Interviewer: The target is a bacterial DUF1320 domain-containing protein: MAYCTLTEIKDRIPEENLIQLTDDDNRGIVDQGKVDAAILDADEVIDGYLRGRYTLPLSPVPALLNKISIDIAVFNLYSRKLEFEMAEVIKDRHKNALKLLTQIQSGTVTLGTASGETPEPGQYKTNKTSDDKTFDKDTLDKY

The starting minibinder is: SDEEYYRSMVERLEKFASDPENMRNDRKYYLRKFRHYYREARKRGYYDLAREVREMLYRFFGIQ

Predicted structure:
Amino acid sequence: MAYCTLTEIKDRIPEENLIQLTDDDNRGIVDQGKVDAAILDADEVIDGYLRGRYTLPLSPVPALLNKISIDIAVFNLYSRKLEFEMAEVIKDRHKNALKLLTQIQSGTVTLGTASGETPEPGQYKTNKTSDDKTFDKDTLDKY
Amino acid sequence: SDEEYYRSMVERLEKFASDPENMRNDRKYYLRKFRHYYREARKRGYYDLAREVREMLYRFFGIQ
């Protein structure tokens, strides 16, 4: 599930910068596939924090998670280029986003309830462990 | 549900990987992602989804 959109990222980063951050082939255009990957990676980070407390996917997307996802995806894009000096505000927003995710995971900050009303950890004292005990040796099943 | 989550992530990955430019530029990234979701689906007993991901691994990378 996506917590932000390609358009929201394009609106946050000046087009010239987004080209420099993504255009590995020197086409002179934004490589939208690189932006999509940065968003997907941000979504996975967020979901990693939430799965211990919330049933995913969330619908509708909470505004706090939309902000967090944009901040992480922007950080991910700027991290692609070592030559590109990252502004402190980008680093600070990323650090704060991860701090908020830790607080959401612990229950210090709640997202409220949009659907289901059933956080996974509190109602299913064993559910998180039973699902996670599937054998890993079958992961690349050659059969 | 949890299965709906994994299915939505796989469908999103398939859409991205279907763009030849994405696969040319980021082949290793997509291989890692598809393997990850295959393992997660198997671990959780989502065997129809796992079979679909295995077919994608074959289609995109030639991996059985």

Designer: All structures and binding outcomes here are computed predictions, not measurements.

Interviewer: Y5, on the binder's first helix, hydrogen-bonds to target D47 and rests against D47 and L56. Is Y5E good or bad for binding?

Designer: Bad, by prediction. No reliable pose emerges. Glutamate probably fails to replace the ring's packing and puts a negative charge beside the acidic D47.

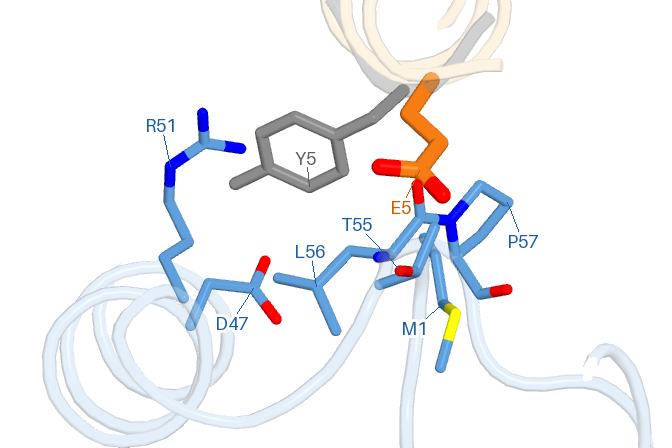
Y5E overlaid on the earlier pose near target D47, R51 and L56, with the old side chain gray, the new orange and target residues blue. Only one of the repeated predictions is pictured each time, with dashes for its possible hydrogen bonds; a bond that most other predictions lack is treated as absent in the text.

Interviewer: Binder D2 forms a salt bridge with target R51. On the second helix, N22 grazes target G33, and Y29 packs and hydrogen-bonds with target A37 and D41. Will D2V, N22R and Y29S together engage the target more strongly?

Designer: Less strongly, the prediction says, and the pose is uncertain. Losing the salt bridge or the ring could matter, but these substitutions can't be separated.

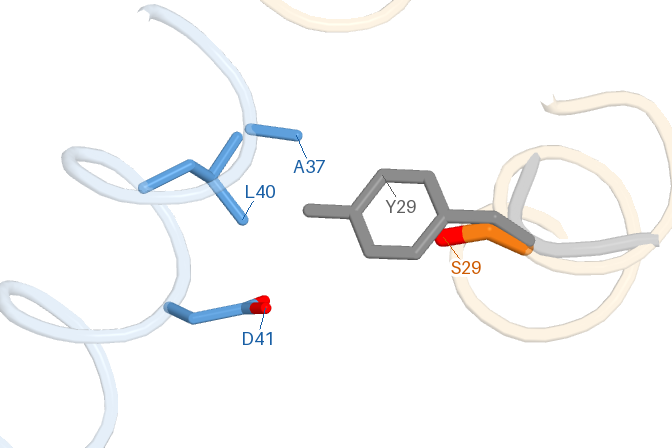
Y29S overlaid on the earlier pose, with target A37, L40 and D41.

Interviewer: Next come D2E, D26L and H36K. D2 pairs with target R51, D26 packs and pairs with target K34, and H36 has no steady partner. Does this mutant bind more tightly?

Designer: Yes, it is predicted to bind far more tightly, and becomes the current lead. E2 only brushes R51, L26 lies against target G33 and K34, and K36 gains a salt bridge to target E44. The added packing and charge pair may both help, though neither is isolated here.

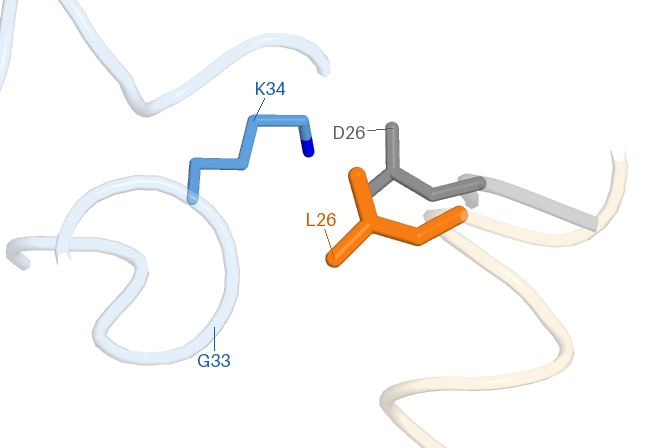
D26L beside target G33 and K34.

Interviewer: Binder E2 brushes target R51, L13 has contact with target L40, and Y29 bonds to target A37 and D41. Does a mutant with E2W, L13V and Y29L bind less well than the current lead?

Designer: Yes, much less well in the model, with no trustworthy pose. Leucine can't make tyrosine's hydrogen bonds and valine has less reach, but any of the three could be responsible.

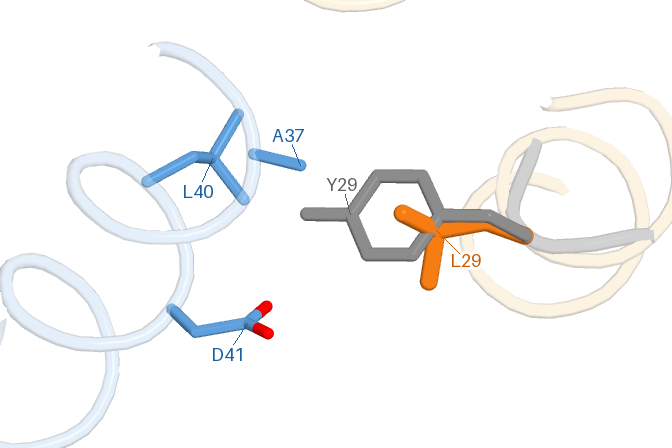
Y29L overlaid on the earlier pose, with target A37, L40 and D41.

Interviewer: F16, on the binder's first helix, sits against target D36 and L40. Does binding get worse or better with F16M?

Designer: Better, most likely, so this is now the current lead. Methionine keeps both contacts, although binder K33 loses its touch on L40. The contacts don't explain the gain; perhaps a flexible chain fits more comfortably than a rigid ring.

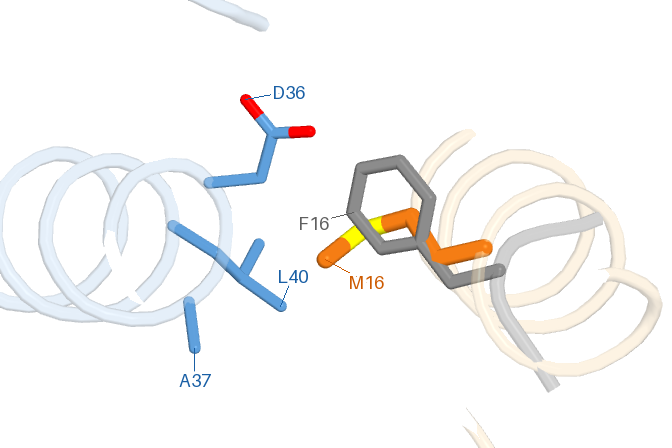
F16M with target D36, A37 and L40.

Interviewer: Binder R12 hydrogen-bonds to the backbone of target M1, packs against A2 and L40, and forms a salt bridge with D43. Does R12N cost us anything?

Designer: Yes, a large predicted loss, with no dependable pose. Asparagine is neutral and presumably too short to span those partners.

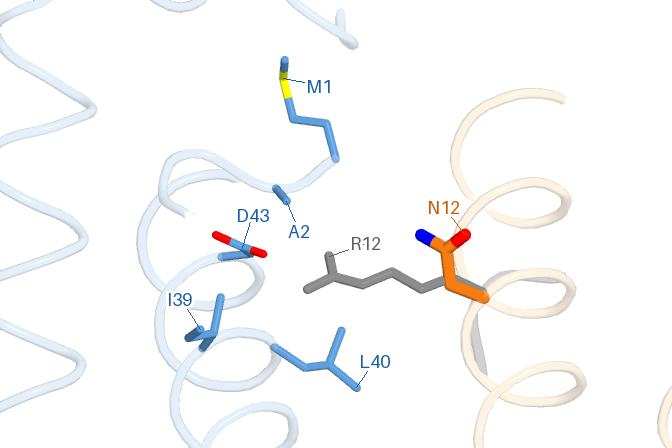
R12N overlaid on the earlier pose, with target M1, A2, L40 and D43.

Interviewer: Binder K36 pairs with target E44. Is K36M good or bad for binding?

Designer: Very bad, as modelled, and the binder can't be placed with confidence. Methionine has similar length but no charge, which suggests the salt bridge matters.

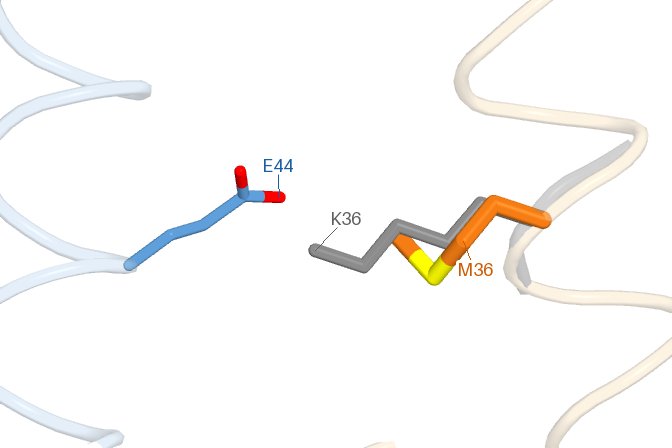
K36M overlaid on the earlier pose, with target E44.

Interviewer: On the binder's second helix, N22 grazes target G33, N25 hydrogen-bonds to target D31, and R32 has no steady contact. Will N22H, N25Y and R32H strengthen engagement?

Designer: No, predicted engagement is far weaker. H22 packs against G33, Y25 trades the D31 bond for packing against target D25 and R27, and H32 still has no partner. Extra packing doesn't guarantee a gain, and the culprit is unclear.

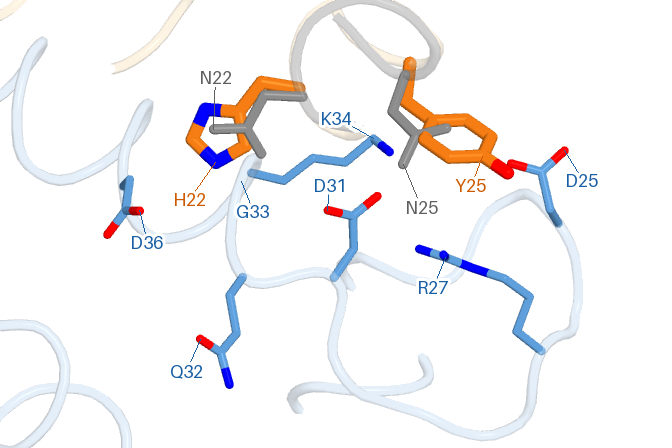
N25Y and N22H near target D25, R27, D31 and G33.

Interviewer: Back to binder R12, which spans target M1, A2, L40 and D43. Does R12K bind more tightly than the current lead?

Designer: No, computed binding is much weaker. Lysine keeps the D43 salt bridge and L40 packing but loses M1 and A2. Charge alone seems insufficient; arginine's broad tip probably lets it hold the target's N-terminus too.

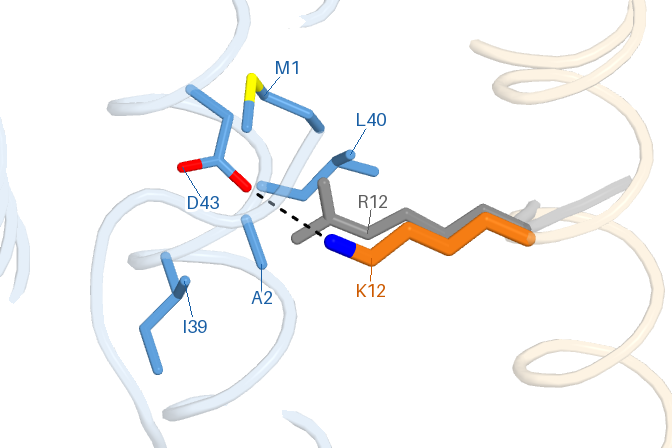
R12K with target M1, A2, L40 and D43.

Interviewer: Binder N22 only just reaches target G33. Does N22T bind less well?

Designer: Yes, far less well by prediction, with no settled pose. So faint a contact doesn't explain that. Threonine's branched side chain might disturb the start of the second helix.

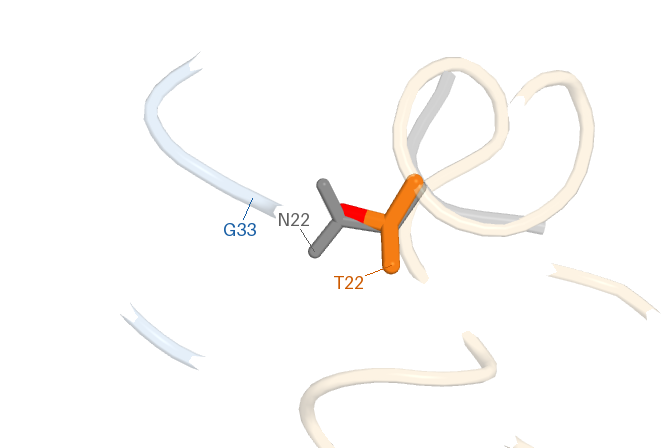
N22T overlaid on the earlier pose, with target G33.

Interviewer: In the current lead, L13 makes only light contact with target L40. Is binding worse or better with L13K?

Designer: Much worse, most likely, and no convincing pose appears. Lysine brings a charge next to a hydrophobic residue and may also upset the binder's own packing.

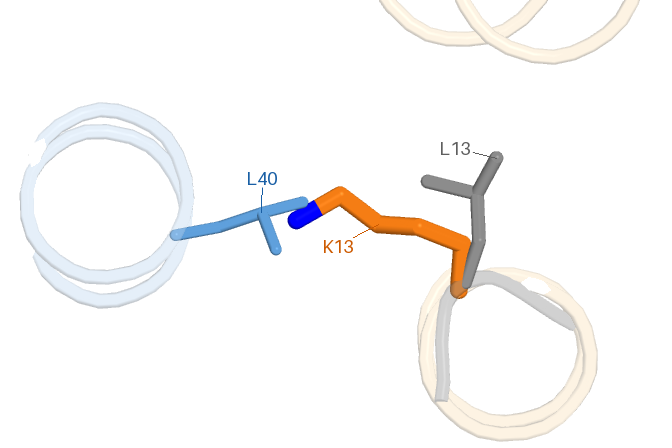
L13K overlaid on the earlier pose, with target L40.

Interviewer: Binder E21 forms a salt bridge with R27 in a target loop. Does E21Y cost us anything?

Designer: No, predicted binding holds, though the current lead stays. Tyrosine hydrogen-bonds to target D25 and R27 and packs against R27, which apparently offsets the lost charge pair.

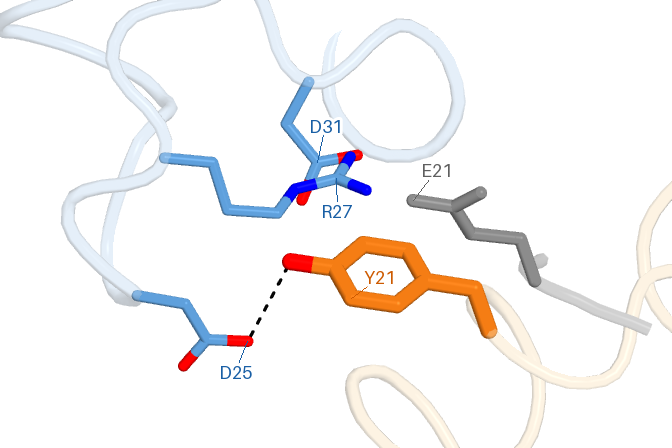
E21Y with target D25, R27 and D31.

Interviewer: Again binder K36, the partner of target E44. Is K36R good or bad?

Designer: Bad, in the prediction, though less so than methionine. Arginine keeps the salt bridge, but binder K33 stops packing against E44. The position seems to want a positive charge, with the bulkier tip perhaps crowding its neighbor.

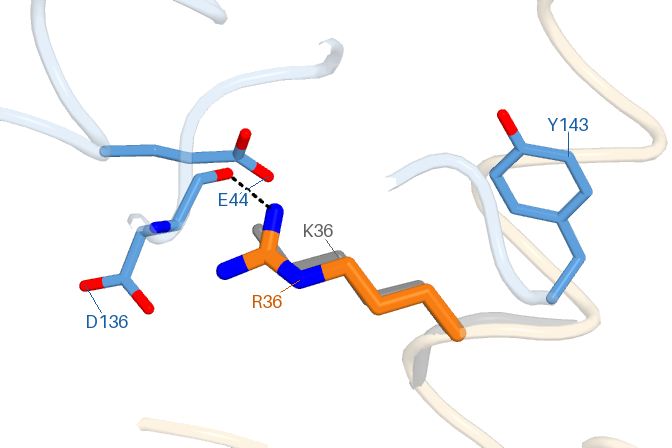
K36R with target E44, D136 and Y143, the old binder overlaid on the new pose.

Interviewer: Binder Y29 packs against target A37, L40 and D41, hydrogen-bonding to D41 and the A37 backbone. Will Y29W engage the target more strongly?

Designer: Yes, more strongly as modelled, and it becomes the current lead. Tryptophan gives up the backbone bond but keeps the D41 bond and all that packing, while binder M9 and K33 gain contact with L40. Closer packing around that leucine is the likely benefit.

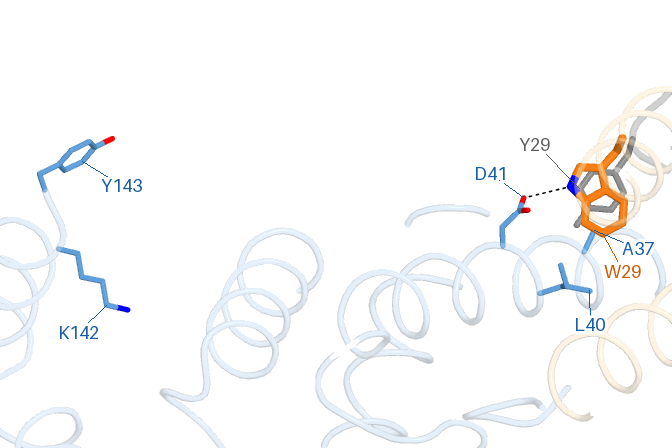
Y29W with target A37, L40 and D41.

Interviewer: Does R12W, replacing the binder arginine that holds target M1, A2, L40 and D43, give tighter binding?

Designer: No, predicted binding is far weaker. The binder adopts a different pose, with W12 against target L98. Tryptophan can't pair with D43 and probably doesn't fit the original site.

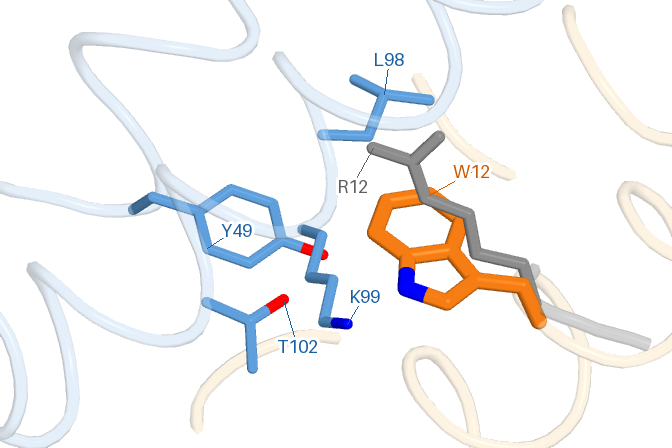
R12W near target Y49, L98, K99 and T102, the old binder overlaid on the new pose.

Interviewer: Binder E2 brushes target R51, N25 bonds to target D31, and W29 covers target A37, L40 and D41. Does a mutant with E2D, N25R and W29Y bind less well?

Designer: No, about as well by prediction, so the current lead stays. D2 pairs with R51, and Y29 regains the A37 backbone bond. R25 pairs with target D25 but sits near the positive R27. Binder E21 loses its bridge to R27, and binder M9 loses L40. Gains and losses may cancel.

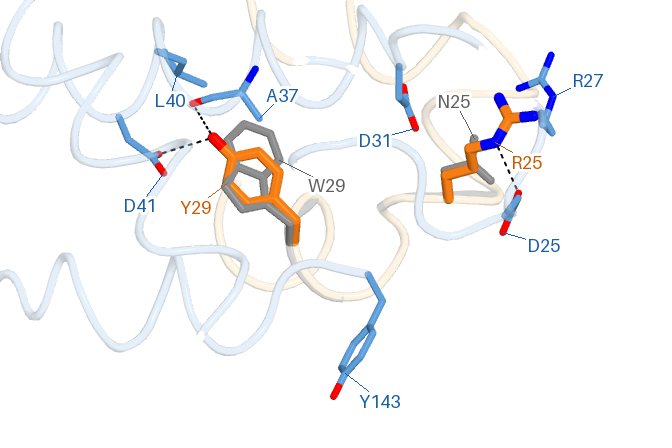
W29Y and N25R with target D25, R27, A37 and D41, the old binder overlaid on the new pose.

Interviewer: Binder S8 grazes target M1, R12 holds target M1, A2, L40 and D43, and E21 pairs with target R27. Worse or better with S8M, R12N and E21R?

Designer: Far worse, most likely, without a credible pose. R12N alone was similarly damaging and could suffice, although R21 might also repel R27.

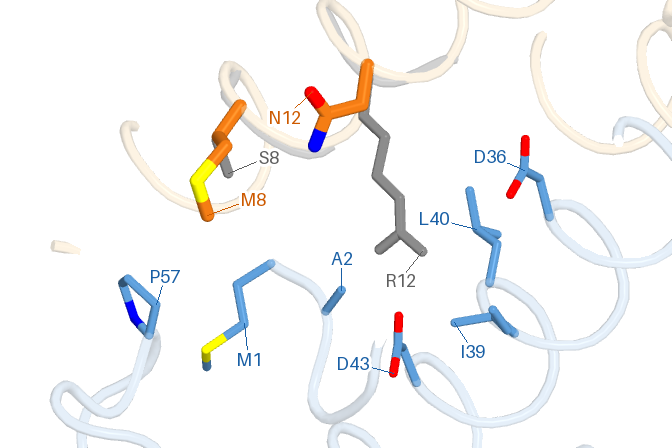
R12N and S8M overlaid on the earlier pose, with target M1, A2, L40 and D43.

Interviewer: Binder L13 rests against target L40. Does L13Y cost us anything?

Designer: Yes, a great deal of predicted binding, and the pose is unresolved. Taken with the lysine result, this suggests a snug, nonpolar spot with little room for a ring.

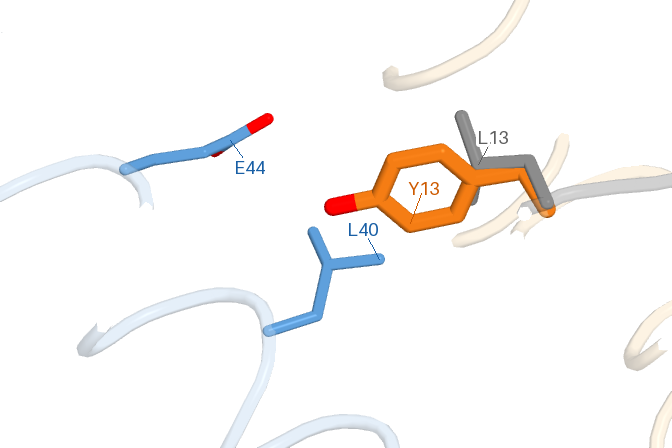
L13Y overlaid on the earlier pose, with target L40 and E44.

Interviewer: Binder N25 hydrogen-bonds to target D31. Is N25H good or bad?

Designer: Neither, by prediction, so the current lead stays. Histidine instead packs and hydrogen-bonds with target D25 and K34, apparently an even exchange.

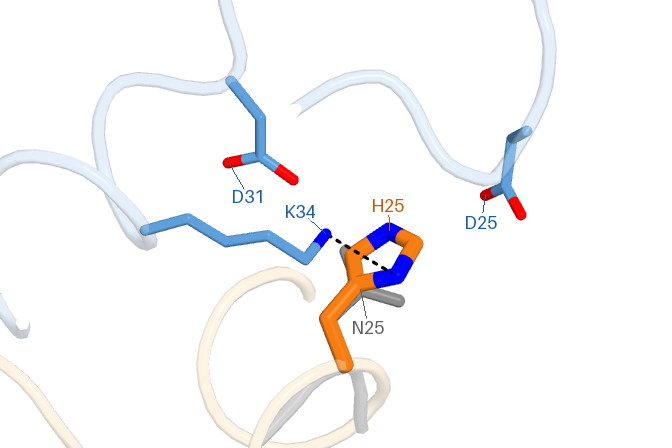
N25H with target D25, D31 and K34, the old binder overlaid on the new pose.

Interviewer: Which design is best overall?

Designer: The one carrying D2E, F16M, D26L, Y29W and H36K, which has a confident modelled interface and is predicted to bind far better than the start: SEEEYYRSMVERLEKMASDPENMRNLRKWYLRKFRKYYREARKRGYYDLAREVREMLYRFFGIQ

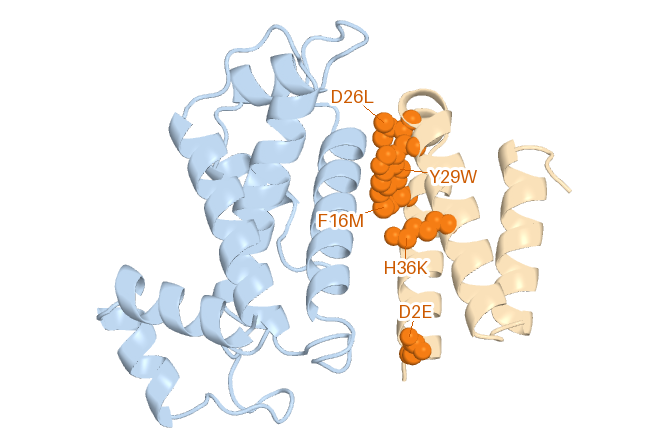
The final complex, with the target pale blue, the binder pale orange and side chains that differ from the start as orange spheres.

Interviewer: What does this target want from a binder?

Designer: The predictions favor nonpolar packing around target L40, from binder M9, L13, M16 and W29, with positive charges meeting the acids along that target helix. On the binder, that means arginine at 12 for target D43 and the N-terminus, K33 for D41 and E44, and lysine at 36 for E44. They also favor keeping Y5 against target D47 and L56, and a hydrogen-bonding aromatic at 29. L26 belongs to the best design, but its own contribution is unknown.

Binder positions 21 and 25, facing a target loop, tolerate tyrosine and histidine respectively. The predictions argue against replacing R12 or K36, even conservatively, and against an acid at 5, a charge or large ring at 13, or threonine at 22.